Recognition of methylthioribulose-1-phosphate dehydratase by a designed nanobody

The target is methylthioribulose-1-phosphate dehydratase from Bacillus cereus: MKQLFRQWYDLSEIKKELTTRNWFPATSGNISIKVSHEPLTFLITASGKDKTKTTPDDFLLVDHLGVPVLETELRPSAETILHTHIYNNTNAGCVLHVHTTDNNVITNLYSDAVTLQNQEIIKALDIWEEGATINIPIIENHAHIPTLGENFRKHIQGDSGAVLIRNHGITVWGRDSFDAKKRLEAYEFLFQFHIKLLSIQGGVSNGANSYS

The starting binder is a nanobody (VHH) of 126 residues: QVQLVESGGALVQPGGSLRLSCAASGFTSDTFMMRWYRQAPGKEREWVAAIFSDIDFTTYEDSVKGRFTISRDDARNTVYLQMNSLKPEDTAVYYCAAREFYEDSSGIILGGVTHWGQGTQVTVSS

Here is the predicted structure of the unmutated complex.
Amino acid sequence: MKQLFRQWYDLSEIKKELTTRNWFPATSGNISIKVSHEPLTFLITASGKDKTKTTPDDFLLVDHLGVPVLETELRPSAETILHTHIYNNTNAGCVLHVHTTDNNVITNLYSDAVTLQNQEIIKALDIWEEGATINIPIIENHAHIPTLGENFRKHIQGDSGAVLIRNHGITVWGRDSFDAKKRLEAYEFLFQFHIKLLSIQGGVSNGANSYS
Amino acid sequence: QVQLVESGGALVQPGGSLRLSCAASGFTSDTFMMRWYRQAPGKEREWVAAIFSDIDFTTYEDSVKGRFTISRDDARNTVYLQMNSLKPEDTAVYYCAAREFYEDSSGIILGGVTHWGQGTQVTVSS
């Protein structure tokens, strides 16, 4: 039982921090944290809530199908299925979905994936080799949420990772809330660096359409 | 059977203080979330503050942050709302609400319905 309230607190602190960074523009985004593994239950942001506020109604507990476990008038985020796919197929403990200008711009520069390399901060993604390269898949956005969810599911590999959704945002998962947030920060730093570098080099039109 | 009884509502001057109490009985679990709500005349009921049992976690509606403090006395099974620097806008009936949480033998989290008190009137006026 202490796990429920501890996870509630941790998720609430993450929500406050990401809101301070303006990563939930126009009430966008959704975040979740695992409460139990078997049976799978997790807390997820309630639909229609103002993320700039901290209230006891910010989250609700849902099962492996995204269905509320406890009696509530709250509805889970419309994109809960992306979170259930991650938790059902991995040992991830936290899932963060945010909208930033930088991650949206990245999705307009490339077709299938963005490749980033040779930055010290890549070590925050547990990749320690010198000159390390990461590859982040980009999927098409889809108004039909179950279809978006199925396309997203194809890119879930391991207990931590990230997927970009074109003109939409990024979903990052990690082993726990600390790991997920650390990874999200690293990805956003890398995106911002990459965009700034391209702008300085004047190379956006020359290098942006690498399809293979 | 869970029962919640609020007390401490009164008429006070702007800038004054009050302490509300919510005495709880009939809980079968040590794990619960206690909340204060308020309802001003002609308005919808709004959440004010919450406290989670078993952890040091409290949260507040923005308009009361820094002025109101929610606290708990486990020995008396009572939750308090200390209200300082009161404003006319704080005039409302204040309600206590509680929800119990249970864990079965397999560790599955279950929860009961939300229980409500009858309310206590707070009036802030010159």

Numbering is sequential along each chain and follows no antibody scheme. All structures and binding outcomes here are computational estimates, and none has been measured.

The site centres on the target's N-terminal helix, which presents Phe5, Trp8 and Tyr9 just beyond Met1. The binder meets this surface with Thr31 and Met33 of CDR1, Phe52, Ile55 and Phe57 of CDR2, and Phe101 of CDR3. A target loop running from Lys53 to Asp57 rests against binder residues Arg35, Trp47, Ala50, Thr59 and Asp62, while CDR3 also reaches target Pro39, Leu61, Leu70 and Glu71. Each variant is made from, and compared with, the best design so far, called the reference.

Thr31Pro, in CDR1, is predicted to be harmful. The threonine lies against target Met1 and Phe5, whereas proline keeps Phe5 but trades Met1 for Lys2. Farther away, binder Arg35 loses its salt bridge to target Asp57. Proline restricts the backbone and may alter how the whole binder sits.

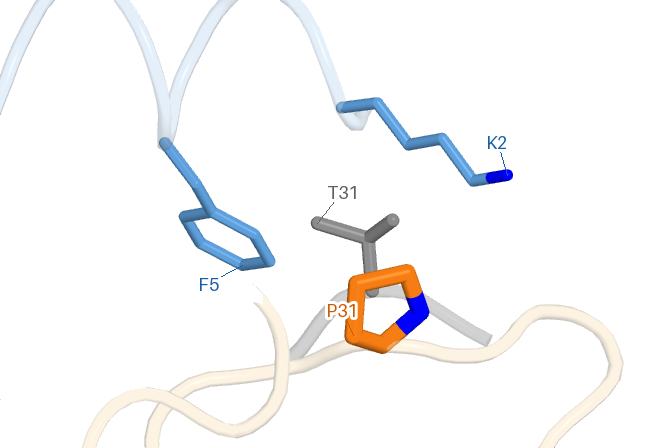
Thr31Pro beside target Lys2 and Phe5, with the old binder laid onto the new pose, the old side chain gray, the new one orange and target residues blue. Each close-up shows one of several predicted models, with close polar atoms joined by dashes; only those that persist from model to model count as bonds in the text.

With Ser53Arg, in CDR2, predicted affinity decreases. The serine only grazes target Phe5, and arginine finds no lasting partner. New contacts elsewhere, including a backbone hydrogen bond between binder Gly112 and target Glu71, do not compensate. A long side chain may be hard to accommodate here.

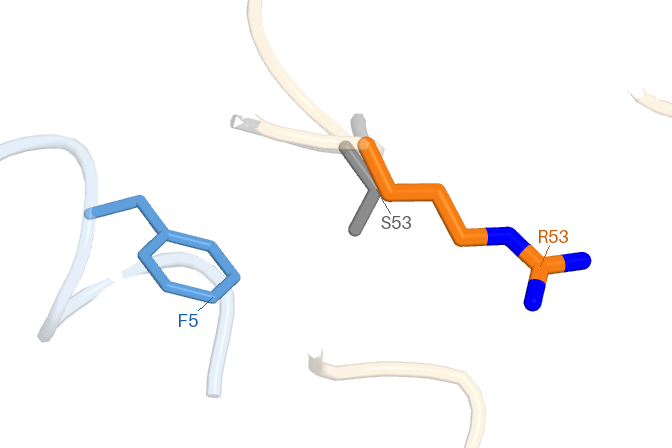
Ser53Arg with target Phe5.

Phe32Tyr, in CDR1, is predicted to be helpful and gives the new reference. Either ring makes only marginal contact with target Phe5. Elsewhere, binder Met33 gains target Pro56, and binder Phe57 and Thr59 settle against target Thr54, although binder Ile108 leaves target Pro39. Any benefit of the added hydroxyl therefore seems indirect.

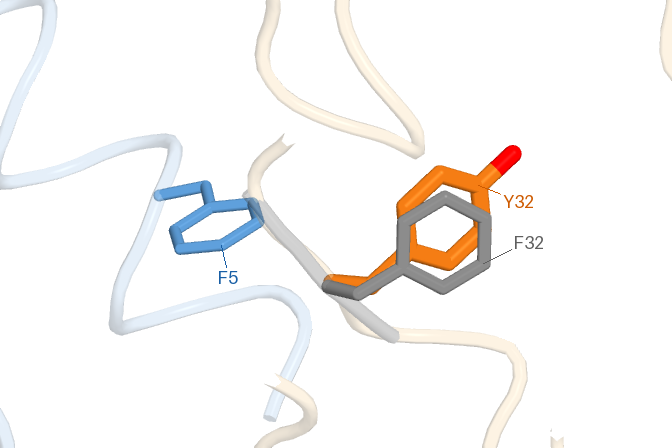
Phe32Tyr with target Phe5.

Gly107Tyr, in CDR3, sharply decreases predicted affinity. The glycine brushes target Pro39, but the tyrosine holds no steady contact. Binder Ile108 now meets target Glu38 and Pro39, while the packing just gained at target Thr54 and Pro56 disappears. The loop may need glycine's small size or backbone freedom.

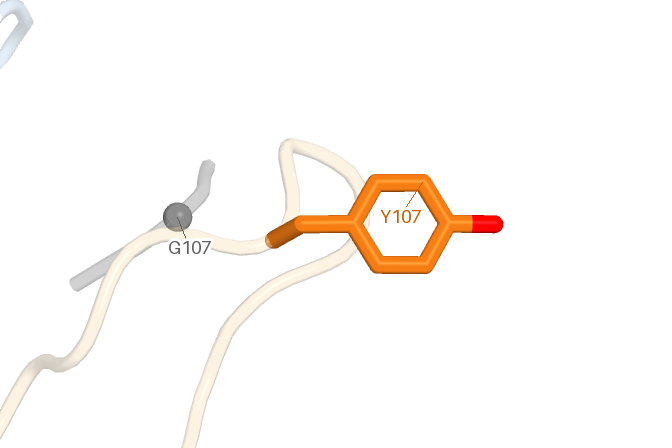
Gly107Tyr, with no target residue near enough to be drawn.

Phe52Lys, in CDR2, is predicted to be very harmful. The phenylalanine nestles against target Phe5 and Trp8, forming an aromatic cluster across the interface. With lysine, the binder cannot be placed reliably, so no new contacts can be assigned. A flexible, charged chain is presumably a poor partner for these rings.

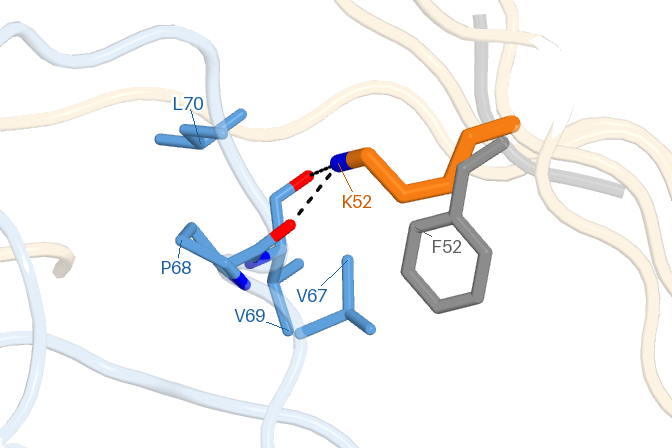
Phe52Lys with target Val67, Pro68, Val69 and Leu70, the old binder laid onto the new pose.

Phe52Asp also brings a large decrease in predicted affinity. Packing against target Phe5 and Trp8 again gives way to an uncertain binding mode. Since both charges fare badly, the likely cause is the missing ring, together with the cost of burying a charge.

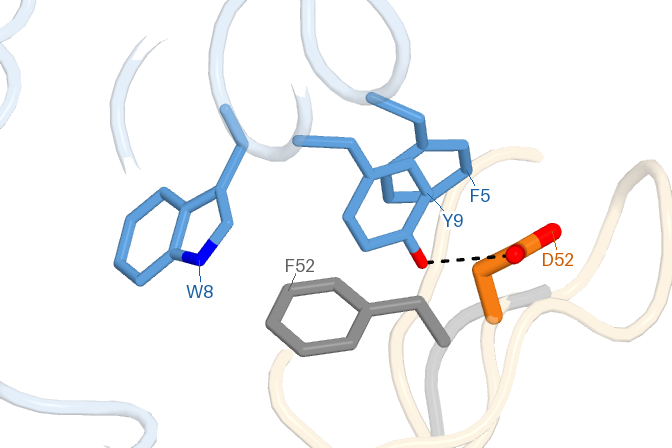
Phe52Asp with target Phe5, Trp8 and Tyr9.

For Phe57Leu, farther along CDR2, predicted affinity falls steeply. The phenylalanine spans target Tyr9, Ser12 and Thr54, linking helix and loop, whereas leucine reaches only Tyr9. Binder Met33 also parts from target Trp8 and Pro56. Hydrophobicity alone appears insufficient without the breadth of the ring.

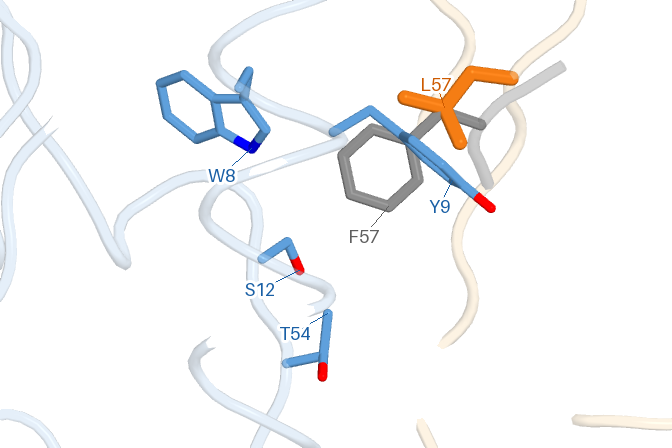
Phe57Leu with target Trp8, Tyr9, Ser12 and Thr54.

Leu110Thr, in CDR3, is predicted to be slightly helpful and is carried forward. Both residues merely skim target Leu70, and no other contact changes. A smaller, more polar residue is acceptable at this margin, but the contacts do not explain the gain.

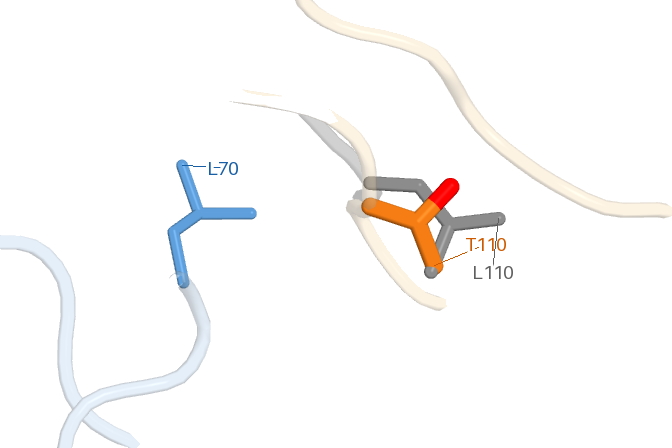
Leu110Thr with target Leu70.

Thr31Tyr decreases predicted affinity. Tyrosine retains the threonine's partners, target Met1 and Phe5, but the surroundings shift. Binder Met33 loses target Trp8, binder Thr59 no longer lies against target Thr54, and binder Glu103 moves its packing from target Met1 to Lys2. The larger ring seems to fit only at the expense of other residues.

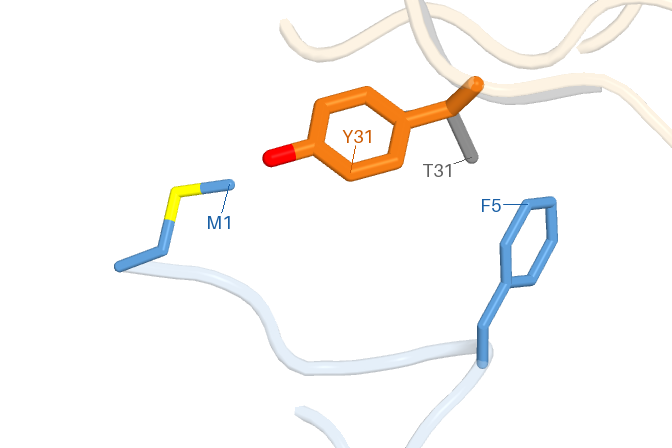
Thr31Tyr with target Met1 and Phe5.

With Ile55Val, in CDR2, predicted affinity increases, and the variant becomes the reference. Valine rests on target Phe5 as isoleucine does, with nothing gained or lost elsewhere. The shorter branched side chain may fit more easily against the helix, although the contacts themselves offer no explanation.

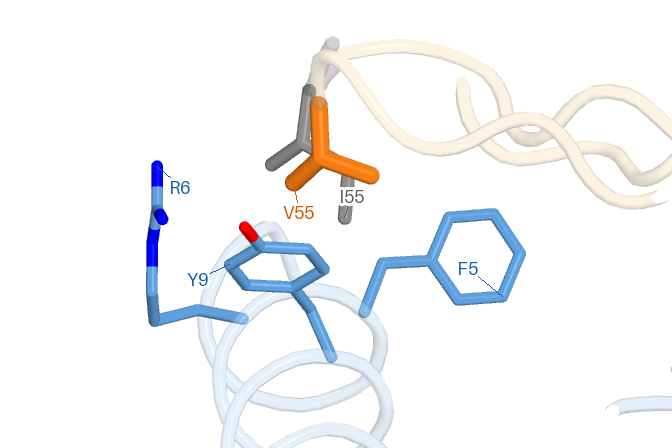
Ile55Val with target Phe5, Arg6 and Tyr9.

Thr31Glu is predicted to be strongly harmful. Glutamate gives up target Met1 and Phe5 for Lys2, which also forms a salt bridge with binder Asp30. Meanwhile, the bridge from binder Arg35 to target Asp57 breaks, and binder Met33 and Phe57 lose target Trp8 and Ser12, respectively. Attraction to the lysine apparently cannot repay the lost packing.

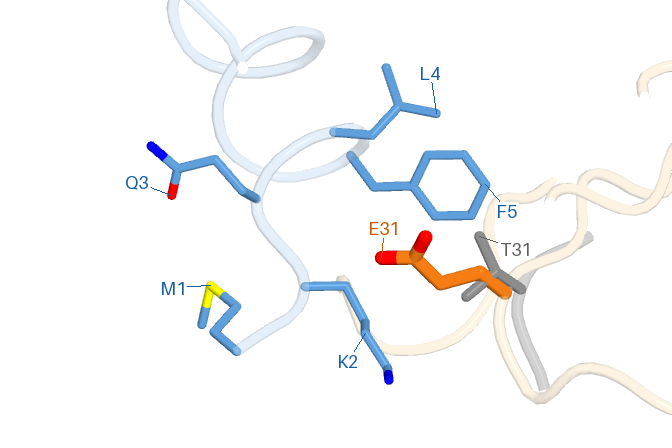
Thr31Glu with target residues Met1 through Phe5.

Tyr32Phe + Asp56Trp, spanning CDR1 and CDR2, greatly decreases predicted affinity. In the reference, binder Tyr32 and Asp56 have only glancing contact with target Phe5 and Tyr9, respectively. The variant has no dependable modelled arrangement on the target, and this comparison alone cannot show which replacement is responsible.

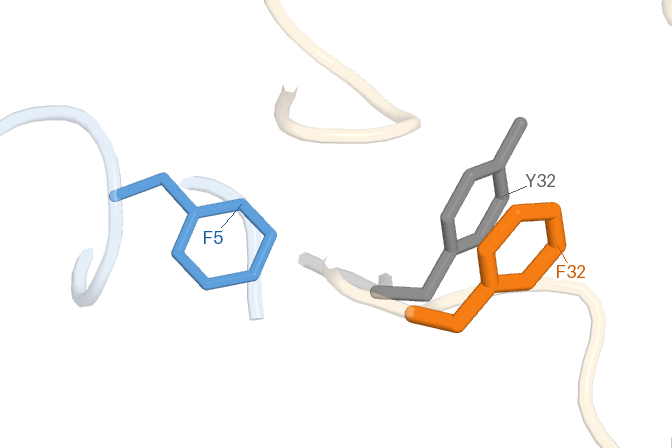
The Tyr32Phe replacement of the double variant, with target Phe5.

Phe101Leu, in CDR3, causes a large drop in predicted affinity. The ring sits among target Leu4, Phe5 and Leu70. Leucine keeps Phe5 and Leu70 but exchanges Leu4 for Met1, while binder Phe57 loses target Ser12 and Thr54 and binder Met33 loses target Trp8. The full ring may fill this hydrophobic patch in a way that steadies the other loops.

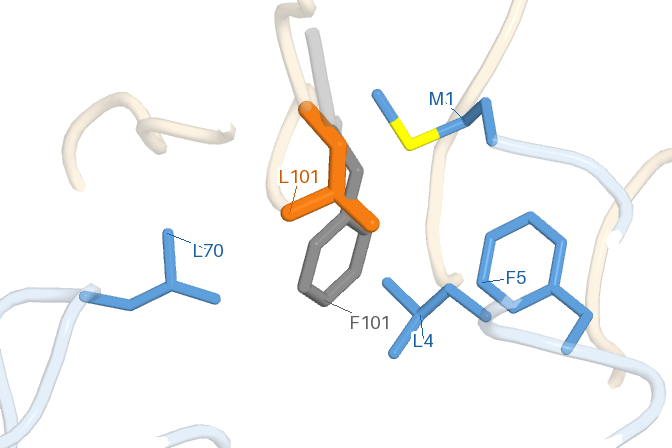
Phe101Leu with target Met1, Leu4, Phe5 and Leu70.

Tyr32Phe alone is predicted to be harmless but no improvement, so the reference keeps tyrosine. Contact with target Phe5 stays marginal, while binder Phe52 gains target Pro56 and binder Phe101 gains target Met1. The earlier advantage of tyrosine is thus not evident in this background. The result also implicates Asp56Trp in the double variant's decline, either by itself or in combination.

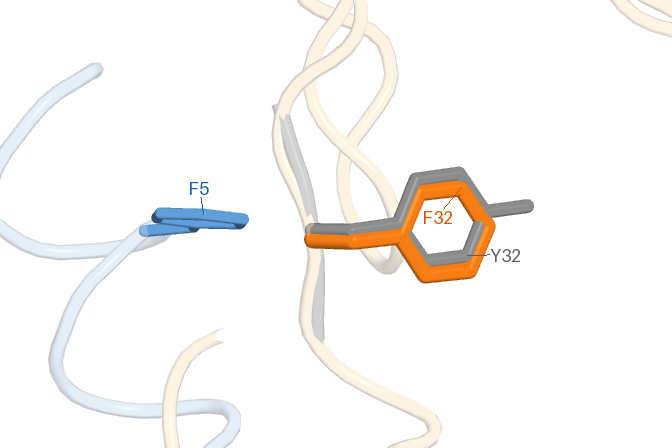
Tyr32Phe with target Phe5.

Thr110Val leaves predicted affinity about the same and is not retained. Valine, similar in shape but lacking the hydroxyl, stays at the fringe of target Leu70. Binder Phe52 gains target Pro56, while binder Thr59 loses its hydrogen bond to target Thr54 and its contact with target Thr55. Polarity at position 110 seems to matter little.

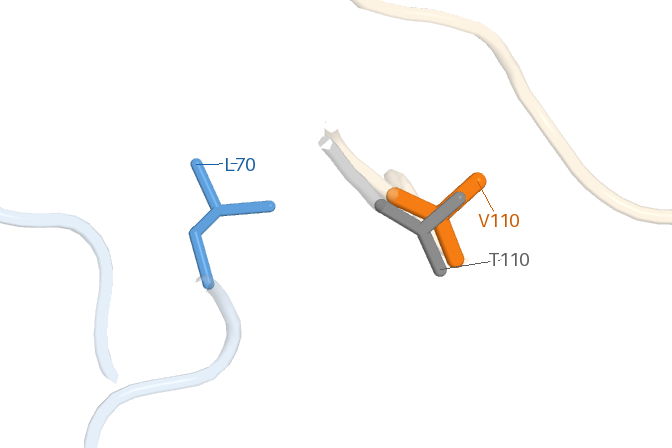
Thr110Val with target Leu70.

Ser53Phe is predicted to be very harmful. Despite its size, the ring engages target Phe5 no more closely than serine does. Some contacts form elsewhere, but binder Met33 and Phe57 lose target Trp8 and Ser12, respectively. Together with the arginine variant, this suggests that position 53 tolerates bulk poorly, whether charged or nonpolar.

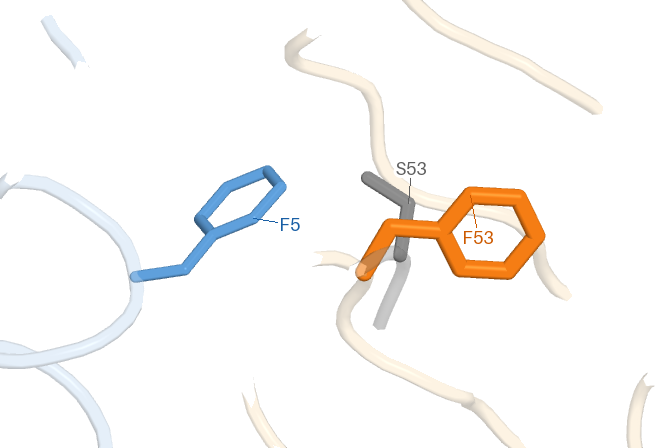
Ser53Phe with target Phe5.

With Phe52Val, predicted affinity decreases markedly. The ring that meets target Phe5 and Trp8 is gone, and the binder's placement becomes uncertain. Because valine is uncharged and hydrophobic, charge cannot be the whole explanation at this position. What valine, lysine and aspartate all lack is a broad aromatic face.

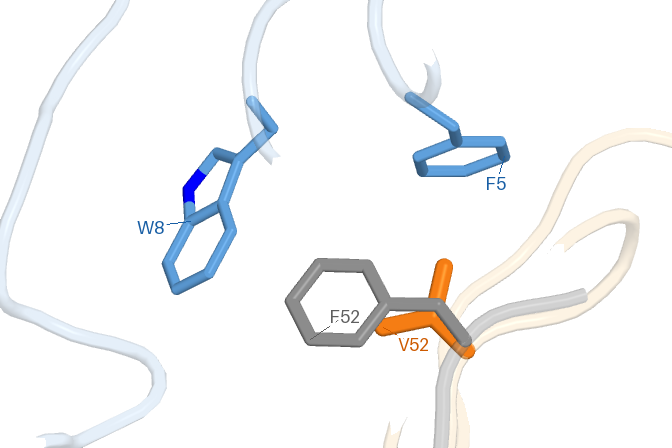
Phe52Val with target Phe5 and Trp8.

Met33Gln + Ile108Gln, in CDR1 and CDR3, is predicted to be helpful, and both replacements enter the reference. Binder Met33 contacts target Trp8 and Pro56, whereas Gln33 lies against target Phe5. Binder Ile108 rests on target Pro39, whereas Gln108 only brushes that residue and Val69. Binder Phe52 picks up target Pro56 and binder Phe101 picks up target Met1, though binder Arg99 loses its hydrogen bond to the backbone of target Glu71. The aromatic residues may be better seated, but the same added contacts bring no gain in Tyr32Phe. Neither glutamine is tested alone, so the credit belongs to the pair.

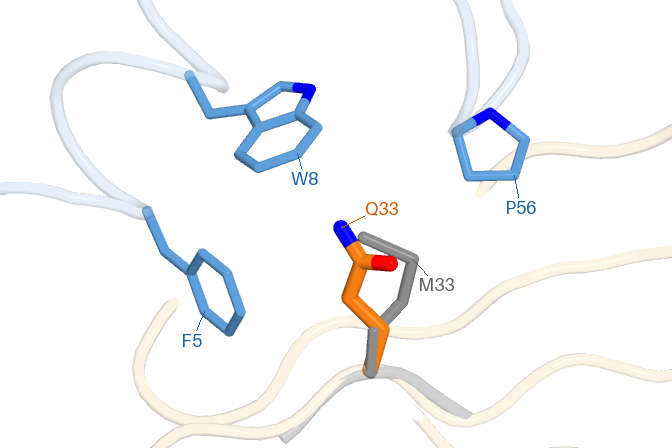
The Met33Gln replacement of the double variant, with target Phe5, Trp8 and Pro56.

Phe52Trp is predicted to be roughly neutral, and phenylalanine stays. Tryptophan meets the same target residues, Phe5, Trp8 and Pro56, although binder Gln33 loses target Phe5, and target Met1 loses its contact with binder Phe101 and its hydrogen bond from binder Glu103. Tolerance of another ring supports the inference that position 52 needs an aromatic surface.

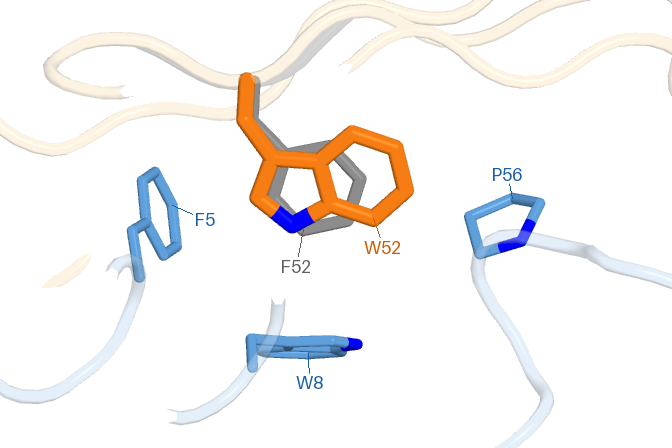
Phe52Trp with target Phe5, Trp8 and Pro56.

The best design overall carries Phe32Tyr + Met33Gln + Ile55Val + Ile108Gln + Leu110Thr. Its predicted affinity is far above that of the starting binder, and its interface is modelled with confidence.

Its sequence is: QVQLVESGGALVQPGGSLRLSCAASGFTSDTYQMRWYRQAPGKEREWVAAIFSDVDFTTYEDSVKGRFTISRDDARNTVYLQMNSLKPEDTAVYYCAAREFYEDSSGQITGGVTHWGQGTQVTVSS

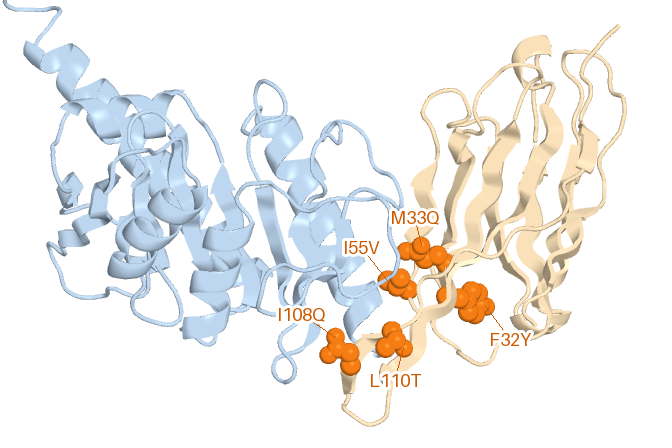
The whole final complex, with the target pale blue, the binder pale orange and the side chains that differ from the start as orange spheres.

Against this target, the predictions favor a binder that surrounds the N-terminal helix with aromatic side chains. Binder position 52 takes phenylalanine or tryptophan against target Phe5, Trp8 and Pro56. Binder Phe57 spans target Tyr9, Ser12 and Thr54, and binder Phe101 covers target Met1, Leu4, Phe5 and Leu70, with leucine a poor substitute for either. Around target Phe5, compact residues are favored at binder positions 31, 53 and 55, namely threonine, serine and valine.

The target's neighbouring loop is held in the model by salt bridges from binder Arg35 to target Asp57 and from binder Asp62 to target Lys53. Binder Thr59 adds a hydrogen bond to the backbone of target Thr54, and binder Trp47 and Ala50 lie against target Pro56. These positions are not varied, so their individual worth is unknown. At the rim, binder positions 108 and 110 accept polar residues, and the glutamines at 33 and 108 are favored as a pair.

The predictions argue against removing the central rings, against proline, tyrosine or glutamate at binder position 31, and against large side chains at 53, 107 and probably 56. They favor keeping the aromatic core intact and making modest replacements around it, without assuming that a residue in light contact with the target has room to grow.